Client: Which surface of the target does this binder cover? The target is universal stress protein YxiE from Marine Group I, and the binder is an 82-residue minibinder.

Target sequence: MIKKILVGLDGSKNSIRALSNAIQLAKQTHSSIIGLFVVQAFPTDMGLMITLRGERKGKNYKHYVRIAKSMCTKKGVTFLDVIEYGEEGRKIVSFANKNKIDVIVIGSRGMGKLREVFLGSTSNYVVHSSKIPVLIIK

Starting binder: MKKKKYSKDGGAYYFDGKVILELGDIYAVFPDNSKDSEMQEKFDKMLDKVSKKLEKFKDSSNSDKKFEIFIKLIKEYPELKK

Here is the predicted structure of the unmutated complex.
């Protein structure tokens, strides 16, 4: 049974559409949503280095969390925000395993038929690495 | 690569070793548990049934129905979940 839904969020229109779909699923299953924001970073000999892209997403984190919470509250869906640092696809999959997530929901830009569309690096990694169902929102 | 099963407006098929359901504006991608040959036949039968359900679904364009189908399929075929 579906109880916990993980949504990959980055503030893009695609991730907002993914959240909207996750809310519809959560309502029908009486599930909660965990919104995962990954600040892009990679390990170095000196520790963890946050990329310029990761810095930009991190600066906007509170704004997008406020939007996401509002969307969920309006529909009566429980929402918890989480921030992690690293490579987005790897963090989504590892988080899902560690926290017994039932379904992963992510967006994909420019989706047509799956076999005819190049998935982004994050969605491609998640699709191939996930041990649970993945919903990709067109 | 396994046999592809399509409807006109979507369906269920194998792609890159994974069971995929096209449900309107979403793809539901399931982990590959079909490495066992006995499971391959079971998946083929499941894909035929699901494809017929998906044809009727796409005609209505109702977003609530896509999740109803997804939920029912997970309950009916627990092997899709794990």
């Amino acid at each position: 049974m579906i109880k916990k839904i993980l949504v990959g969020l980055d503030g893009s229109k695609n991730s907002i559409r993914a959240l909207s779909n996750a809310i519809q699923l959560a309502k029908q299953t009486h599930s909660s949503i965990i919104g995962l924001f990954v600040v892009q970073a990679f390990p170095t000999d000196m520790g963890l280095m946050i990329t310029l892209r990761g810095e930009r997403k991190g600066k906007n984190y509170k704004h997008y969390v406020r939007i996401a919470k509002s969307m969920c509250t309006k529909k009566g869906v429980t929402f918890l925000d989480v921030i992690e640092y690293g490579e987005e696809g790897r963090k989504i999959v590892s988080f899902a395993n560690k926290n017994k997530i039932d379904v992963i929901v992510i967006g994909s830009r420019g989706m047509g038929k799956l076999r005819e569309v190049f998935l982004g690096s994050t969605s491609n990694y998640v699709v191939h690495s996930s041990k649970i169902p993945v919903l990709i929102i067109k | 690569m396994k046999k592809k099963k399509y409807s006109k407006d979507g369906g269920a098929y194998y792609f890159d070793g994974k069971v995929i359901l096209e449900l309107g504006d979403i793809y539901a991608v399931f982990p590959d548990n079909s490495k066992d040959s006995e499971m391959q036949e079971k998946f083929d039968k499941m894909l035929d049934k699901v494809s017929k359900k998906l044809e009727k679904f796409k005609d209505s364009s109702n977003s609530d129905k896509k999740f109803e189908i997804f939920i029912k399929l997970i309950k009916e075929y627990p092997e899709l979940k794990k």

Consultant: It covers the target's last strand, V134 to I137, the residues flanking it, and a neighboring helix bearing N21, Q24, L25, Q28 and T29. Binder strand 3 pairs with that strand through backbone hydrogen bonds, binder helix 2 lies against that helix, and binder strand 2 reaches target V127 and H128. All structures and binding effects here are computed, and none has been checked by experiment.

Client: What does K3I+N33K+D64E do in the first trial?

Consultant: Predicted binding is stronger, so all three substitutions carry forward. The contacts hardly explain why. Binder I3 grazes target R115, binder loop position 33 still has no steady partner, and E64 in helix 2 keeps the aspartate's backbone hydrogen bond to target Q28.

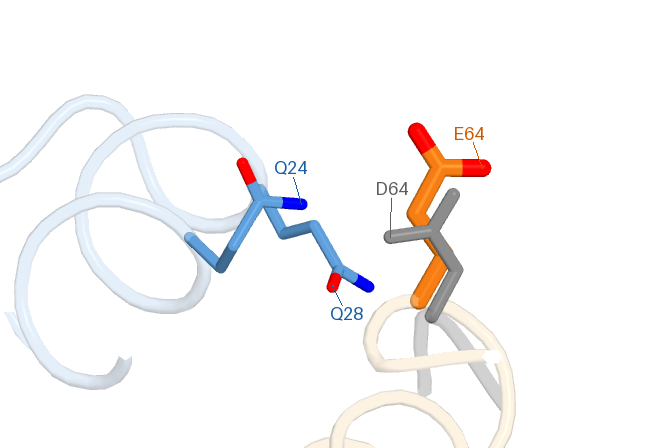
D64E near target Q24 and Q28, with the old side chain gray, the new one orange and target residues blue. The close-ups each come from a single predicted structure, whose polar contacts are dashed; only those that persist from model to model count as bonds in the text.

Client: What about Y13Q+K18S+I71V on top of that?

Consultant: This gives weaker predicted binding and is set aside. In binder strand 2, K18 rests against target V127 and H128, while serine holds neither. Binder position 13 loses its packing against target R115, and V71 only brushes target L25 and T29. Shorter side chains probably cover these surfaces less well, though no single substitution is isolated.

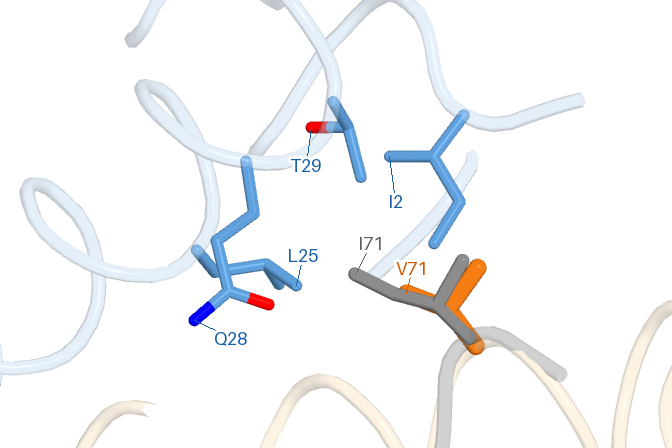
I71V with target I2, L25, Q28 and T29.

Client: How does Y13R+P31A+F70P fare?

Consultant: Predicted binding is about the same, and the best design so far stays. Binder R13 only skims target R115, and A31 gives up the proline's contacts with target K131 and I132. In helix 2, F70 meets target L25, V103, P133 and L135, whereas proline keeps only L135. Binder K18 gains a hydrogen bond to the target S130 backbone, but the contacts don't readily explain such tolerance.

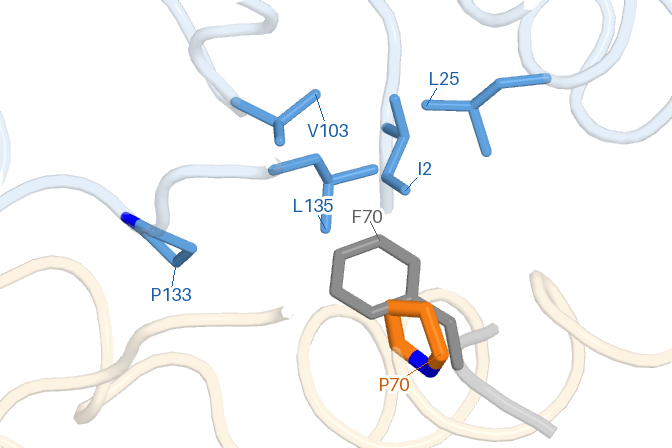
F70P with target L25, V103, P133 and L135.

Client: And D25N+K81F?

Consultant: It leaves predicted binding essentially unchanged and is not kept. Binder loop residue K81 trades a salt bridge with target D102 and a hydrogen bond to target M1 for phenylalanine packing against target I2 and P133. Binder N25 adds a hydrogen bond to target K138 as neighboring G24 loses one. The exchanges may simply cancel.

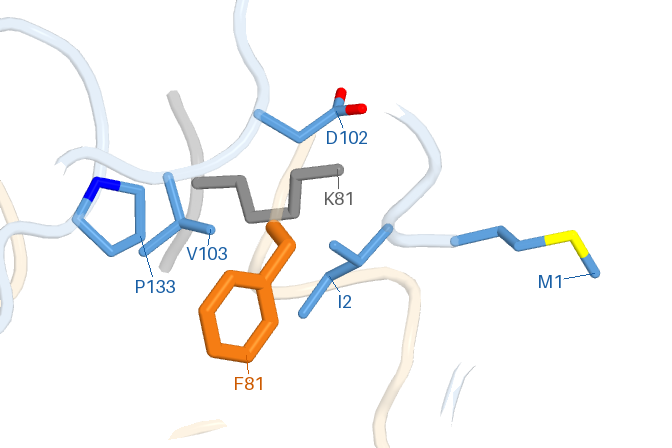
K81F with target M1, I2, D102 and P133.

Client: What happens with K18P+I26V?

Consultant: Binding is predicted to be weaker, so neither stays. Binder P18 still touches target V127 and H128, and V26 in strand 3 still meets target L135 and I137. Proline may distort strand 2, or valine may fill its hydrophobic site less fully. Binder E64 also loses its hydrogen bond to target Q28.

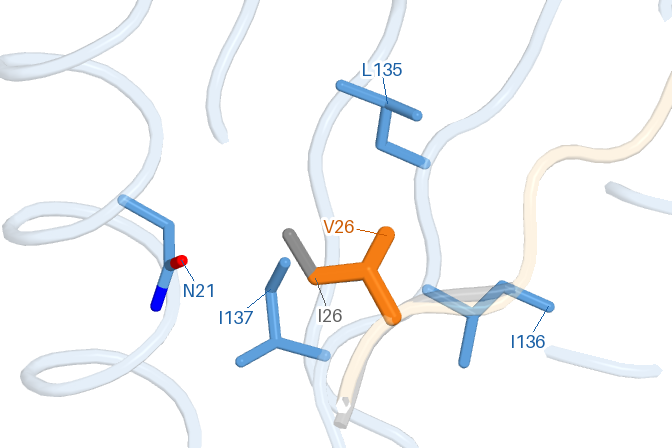
I26V with target L135, I136 and I137.

Client: How about I26L+F67S+I71M?

Consultant: Predicted binding is far weaker, and the set is dropped. Binder F67 spans N21, Q24 and L25 on the target helix. Serine gains a hydrogen bond to that helix's backbone, but no longer reaches N21 and offers little nonpolar surface. Binder L26 and M71 retain the old partners, making position 67 a plausible cause, although their altered shapes could matter too.

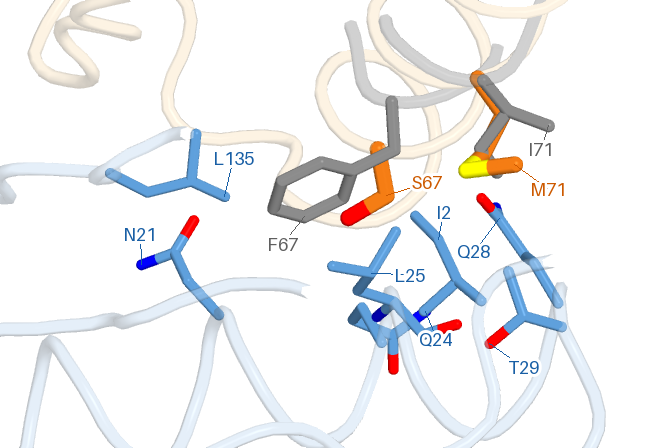
F67S and I71M with target N21, Q24, L25 and T29.

Client: What comes of F15H+E68A+F70Q?

Consultant: Far weaker predicted binding rules it out. No reliable bound arrangement emerges, so the new contacts are unknown. Beforehand, binder F15 and E68 touch the target only lightly, while F70 sits in a hydrophobic patch around target L135. Polar glutamine may suit that patch less than the nonpolar proline tolerated earlier, but the other substitutions could contribute.

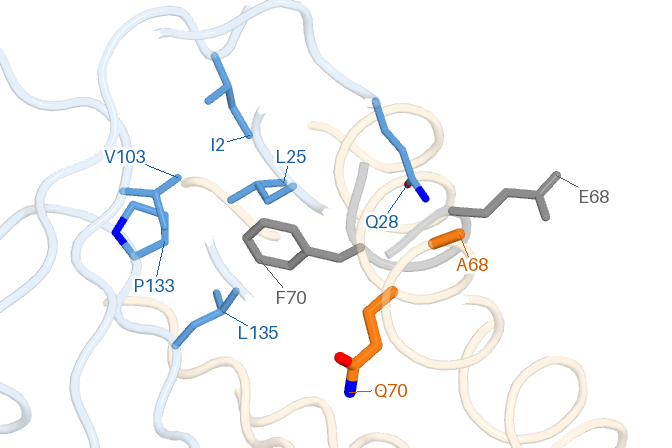
F70Q and E68A with target L25, Q28, V103, P133 and L135.

Client: And F67M alone?

Consultant: It makes predicted binding stronger and joins the best design so far. Methionine keeps the ring's contacts with target N21, Q24 and L25 and also reaches target L135. Its flexible, nonpolar chain seems to fit better between the target's helix and strand. Binder E68 gains a backbone hydrogen bond to target Q28, while binder G24 and S63 lose their hydrogen bonds.

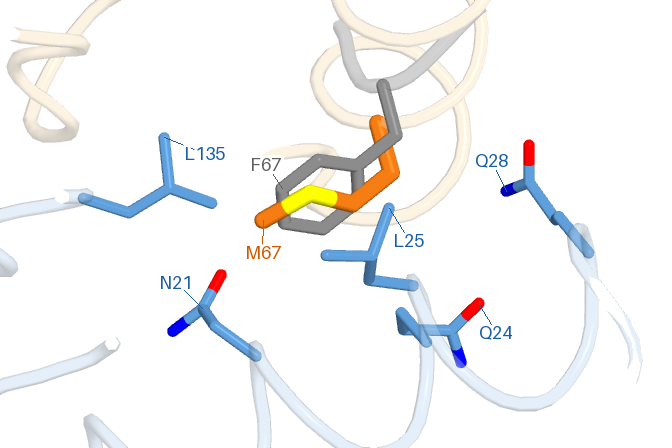
F67M with target N21, Q24, L25 and L135.

Client: What does Y6D+Y13E do to that design?

Consultant: The pair is predicted to bind more weakly and is discarded. Binder loop position 6 has no steady contact either way. In strand 1, Y13 lies against target R115, and glutamate loses that contact despite its complementary charge. Lost packing may contribute, though the design containing Y13R held level with only a light touch there.

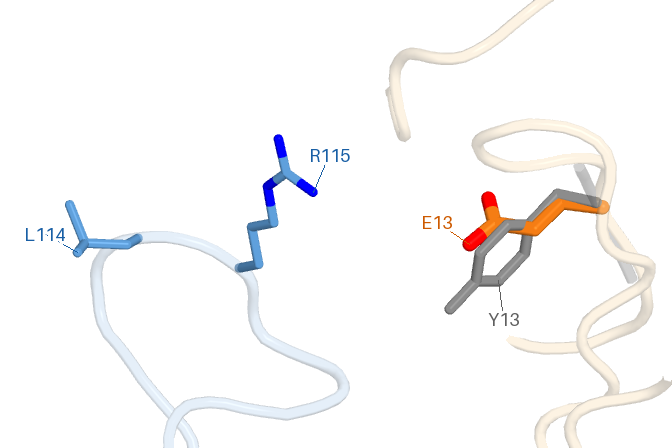
Y13E with target L114 and R115.

Client: What is the result of M1L+I26V+I71D?

Consultant: Predicted binding comes out weaker, so nothing carries forward. Binder I71 covers target L25, Q28 and T29, but aspartate keeps only T29, and a charge beside leucine is probably unfavorable. Binder V26 retains its partners, and the binder's first residue loses a faint contact with target V117.

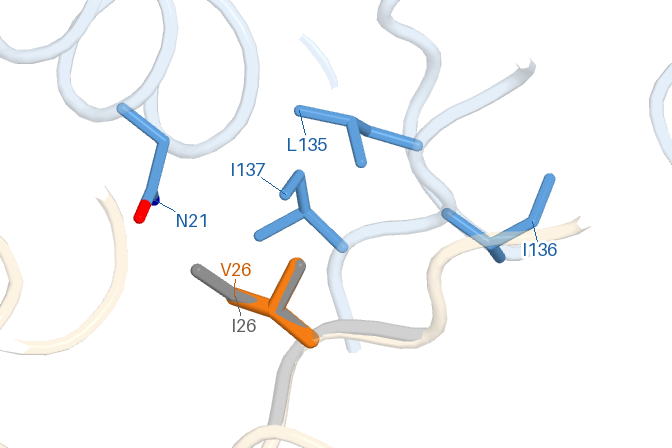
I26V with target N21, L135 and I137.

Client: How does E64N+M67E+K81Q compare?

Consultant: Modelled binding is far weaker, and these are left behind. Binder E67 still touches target Q24 and L25 but loses N21 and L135, which suggests that a carboxylate cannot stand in for methionine in this partly hydrophobic site. Binder N64 also loses the hydrogen bond to target Q28. A new hydrogen bond from binder Q81 to target M1 does not make up the difference.

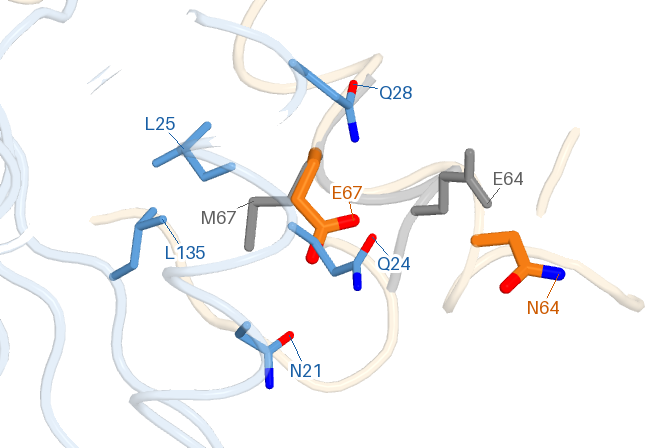
M67E and E64N with target N21, Q24, L25, Q28 and L135.

Client: What about K18F by itself?

Consultant: That one substitution makes predicted binding far weaker, so lysine stays. Phenylalanine touches the same target residues, V127 and H128, but binder I3 and F15 lose contact with target R115, and binder I20 with target L114. The bulky ring may shift this side of the binder, or the lysine's charge may matter.

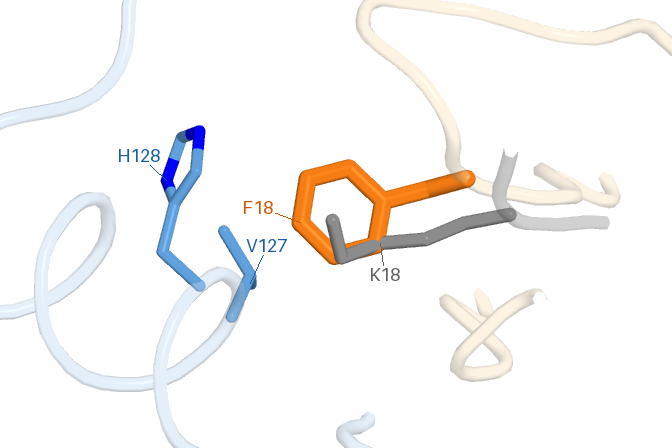
K18F with target V127 and H128.

Client: And the trial with E68D+I71S+L80F?

Consultant: Weaker binding is predicted, and the set is not adopted. Binder S71 only grazes target L25, Q28 and T29, and D68 loses the backbone hydrogen bond to target Q28. Both changes plausibly loosen helix 2 from the target, while binder F80 adds just a slight touch on target P133.

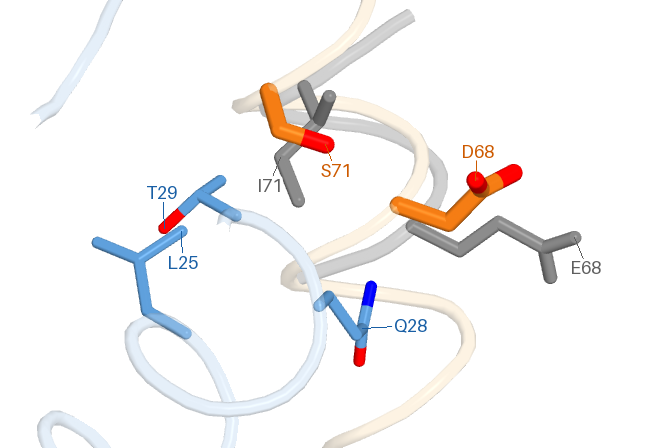
I71S and E68D with target L25, Q28 and T29.

Client: Where does G10Q+Y27M+P31A lead?

Consultant: To weaker predicted binding, so the best design so far stands. Binder Y27 hydrogen-bonds to the backbone of target G112 and lies against target K113, L114 and K138. Methionine keeps the strand pairing with target I136 and packs there, but loses those wider contacts. Binder positions 10 and 31 also lose contact. Since P31A appeared in an earlier neutral trial, the tyrosine is the likelier cause.

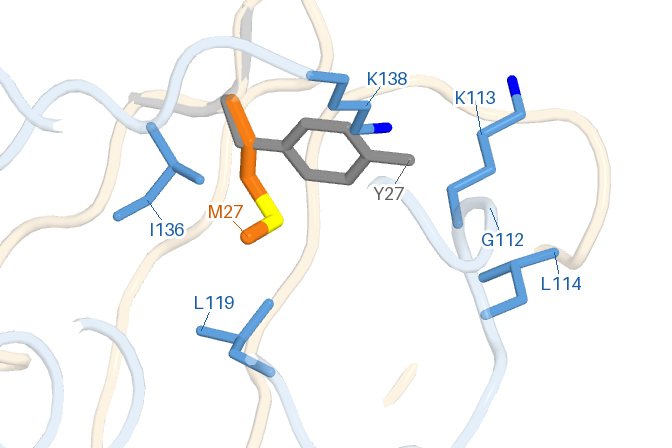
Y27M with target G112, K113, L114, I136 and K138.

Client: What does Y13L+M67Y give?

Consultant: Predicted binding is far weaker, and both are rejected. Binder Y67 forms hydrogen bonds with target N21 but loses target L135, while binder L13 lets go of target R115. The added polar bonds apparently do not repay the lost packing, though the two substitutions cannot be separated.

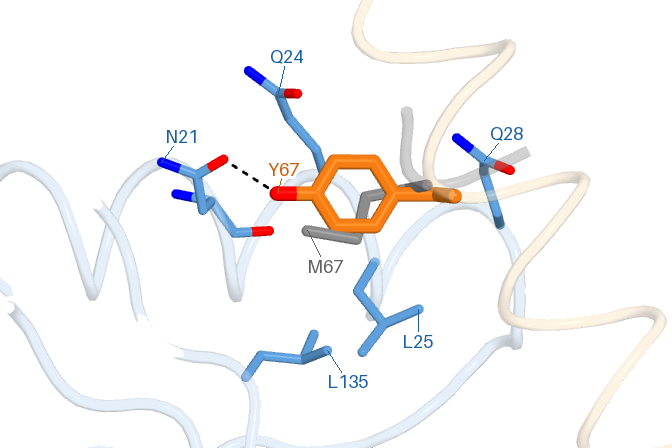
M67Y with target N21, Q24, L25 and L135.

Client: And A28L+N62T?

Consultant: Predicted binding is stronger, and both are kept. In strand 3, alanine scarcely reaches target V134 and L135, whereas leucine packs against L135. Binder loop position 62 has no steady contact before or after, so the larger hydrophobic side chain is the likelier contributor, though it is not tried alone. Binder D25 also gains a salt bridge with target R17, while binder F70 loses target L25.

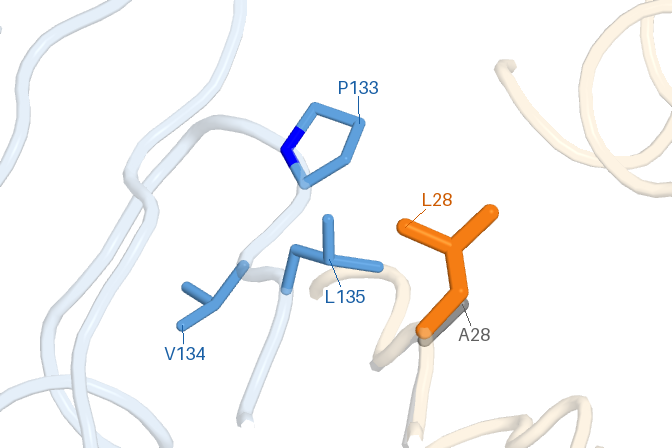
A28L with target P133, V134 and L135.

Client: Which design is best overall?

Consultant: The one carrying K3I+A28L+N33K+N62T+D64E+F67M. Its predicted binding is far stronger than that of the start, and its interface is modelled with confidence.

Final binder: MKIKKYSKDGGAYYFDGKVILELGDIYLVFPDKSKDSEMQEKFDKMLDKVSKKLEKFKDSSTSEKKMEIFIKLIKEYPELKK

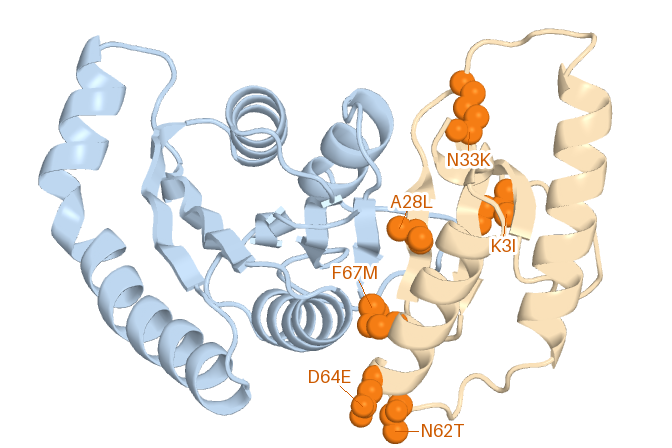
The final complex, with the target pale blue, the binder pale orange and side chains that differ from the start as orange spheres.

Client: So what does this target want from a binder?

Consultant: The predictions favor backbone pairing from binder D25, Y27 and V29 to target K138, I136 and V134, with nonpolar side chains gathered around target L135: binder I26, L28, M67 and F70. Against the target helix, they favor flexible methionine at binder position 67 and isoleucine at 71. On the flanks, they favor binder K18 over target V127 and H128, and probably tyrosine at binder position 27.

They disfavor phenylalanine at binder position 18 outright. Other warnings come from combined substitutions and are less certain: serine or proline at 18, valine or leucine at 26, serine, glutamate or tyrosine at 67, glutamine at 70, and valine, methionine, aspartate or serine at 71. Above all, they suggest keeping well-fitted hydrophobic packing between the target's helix and strand rather than trading it for extra hydrogen bonds.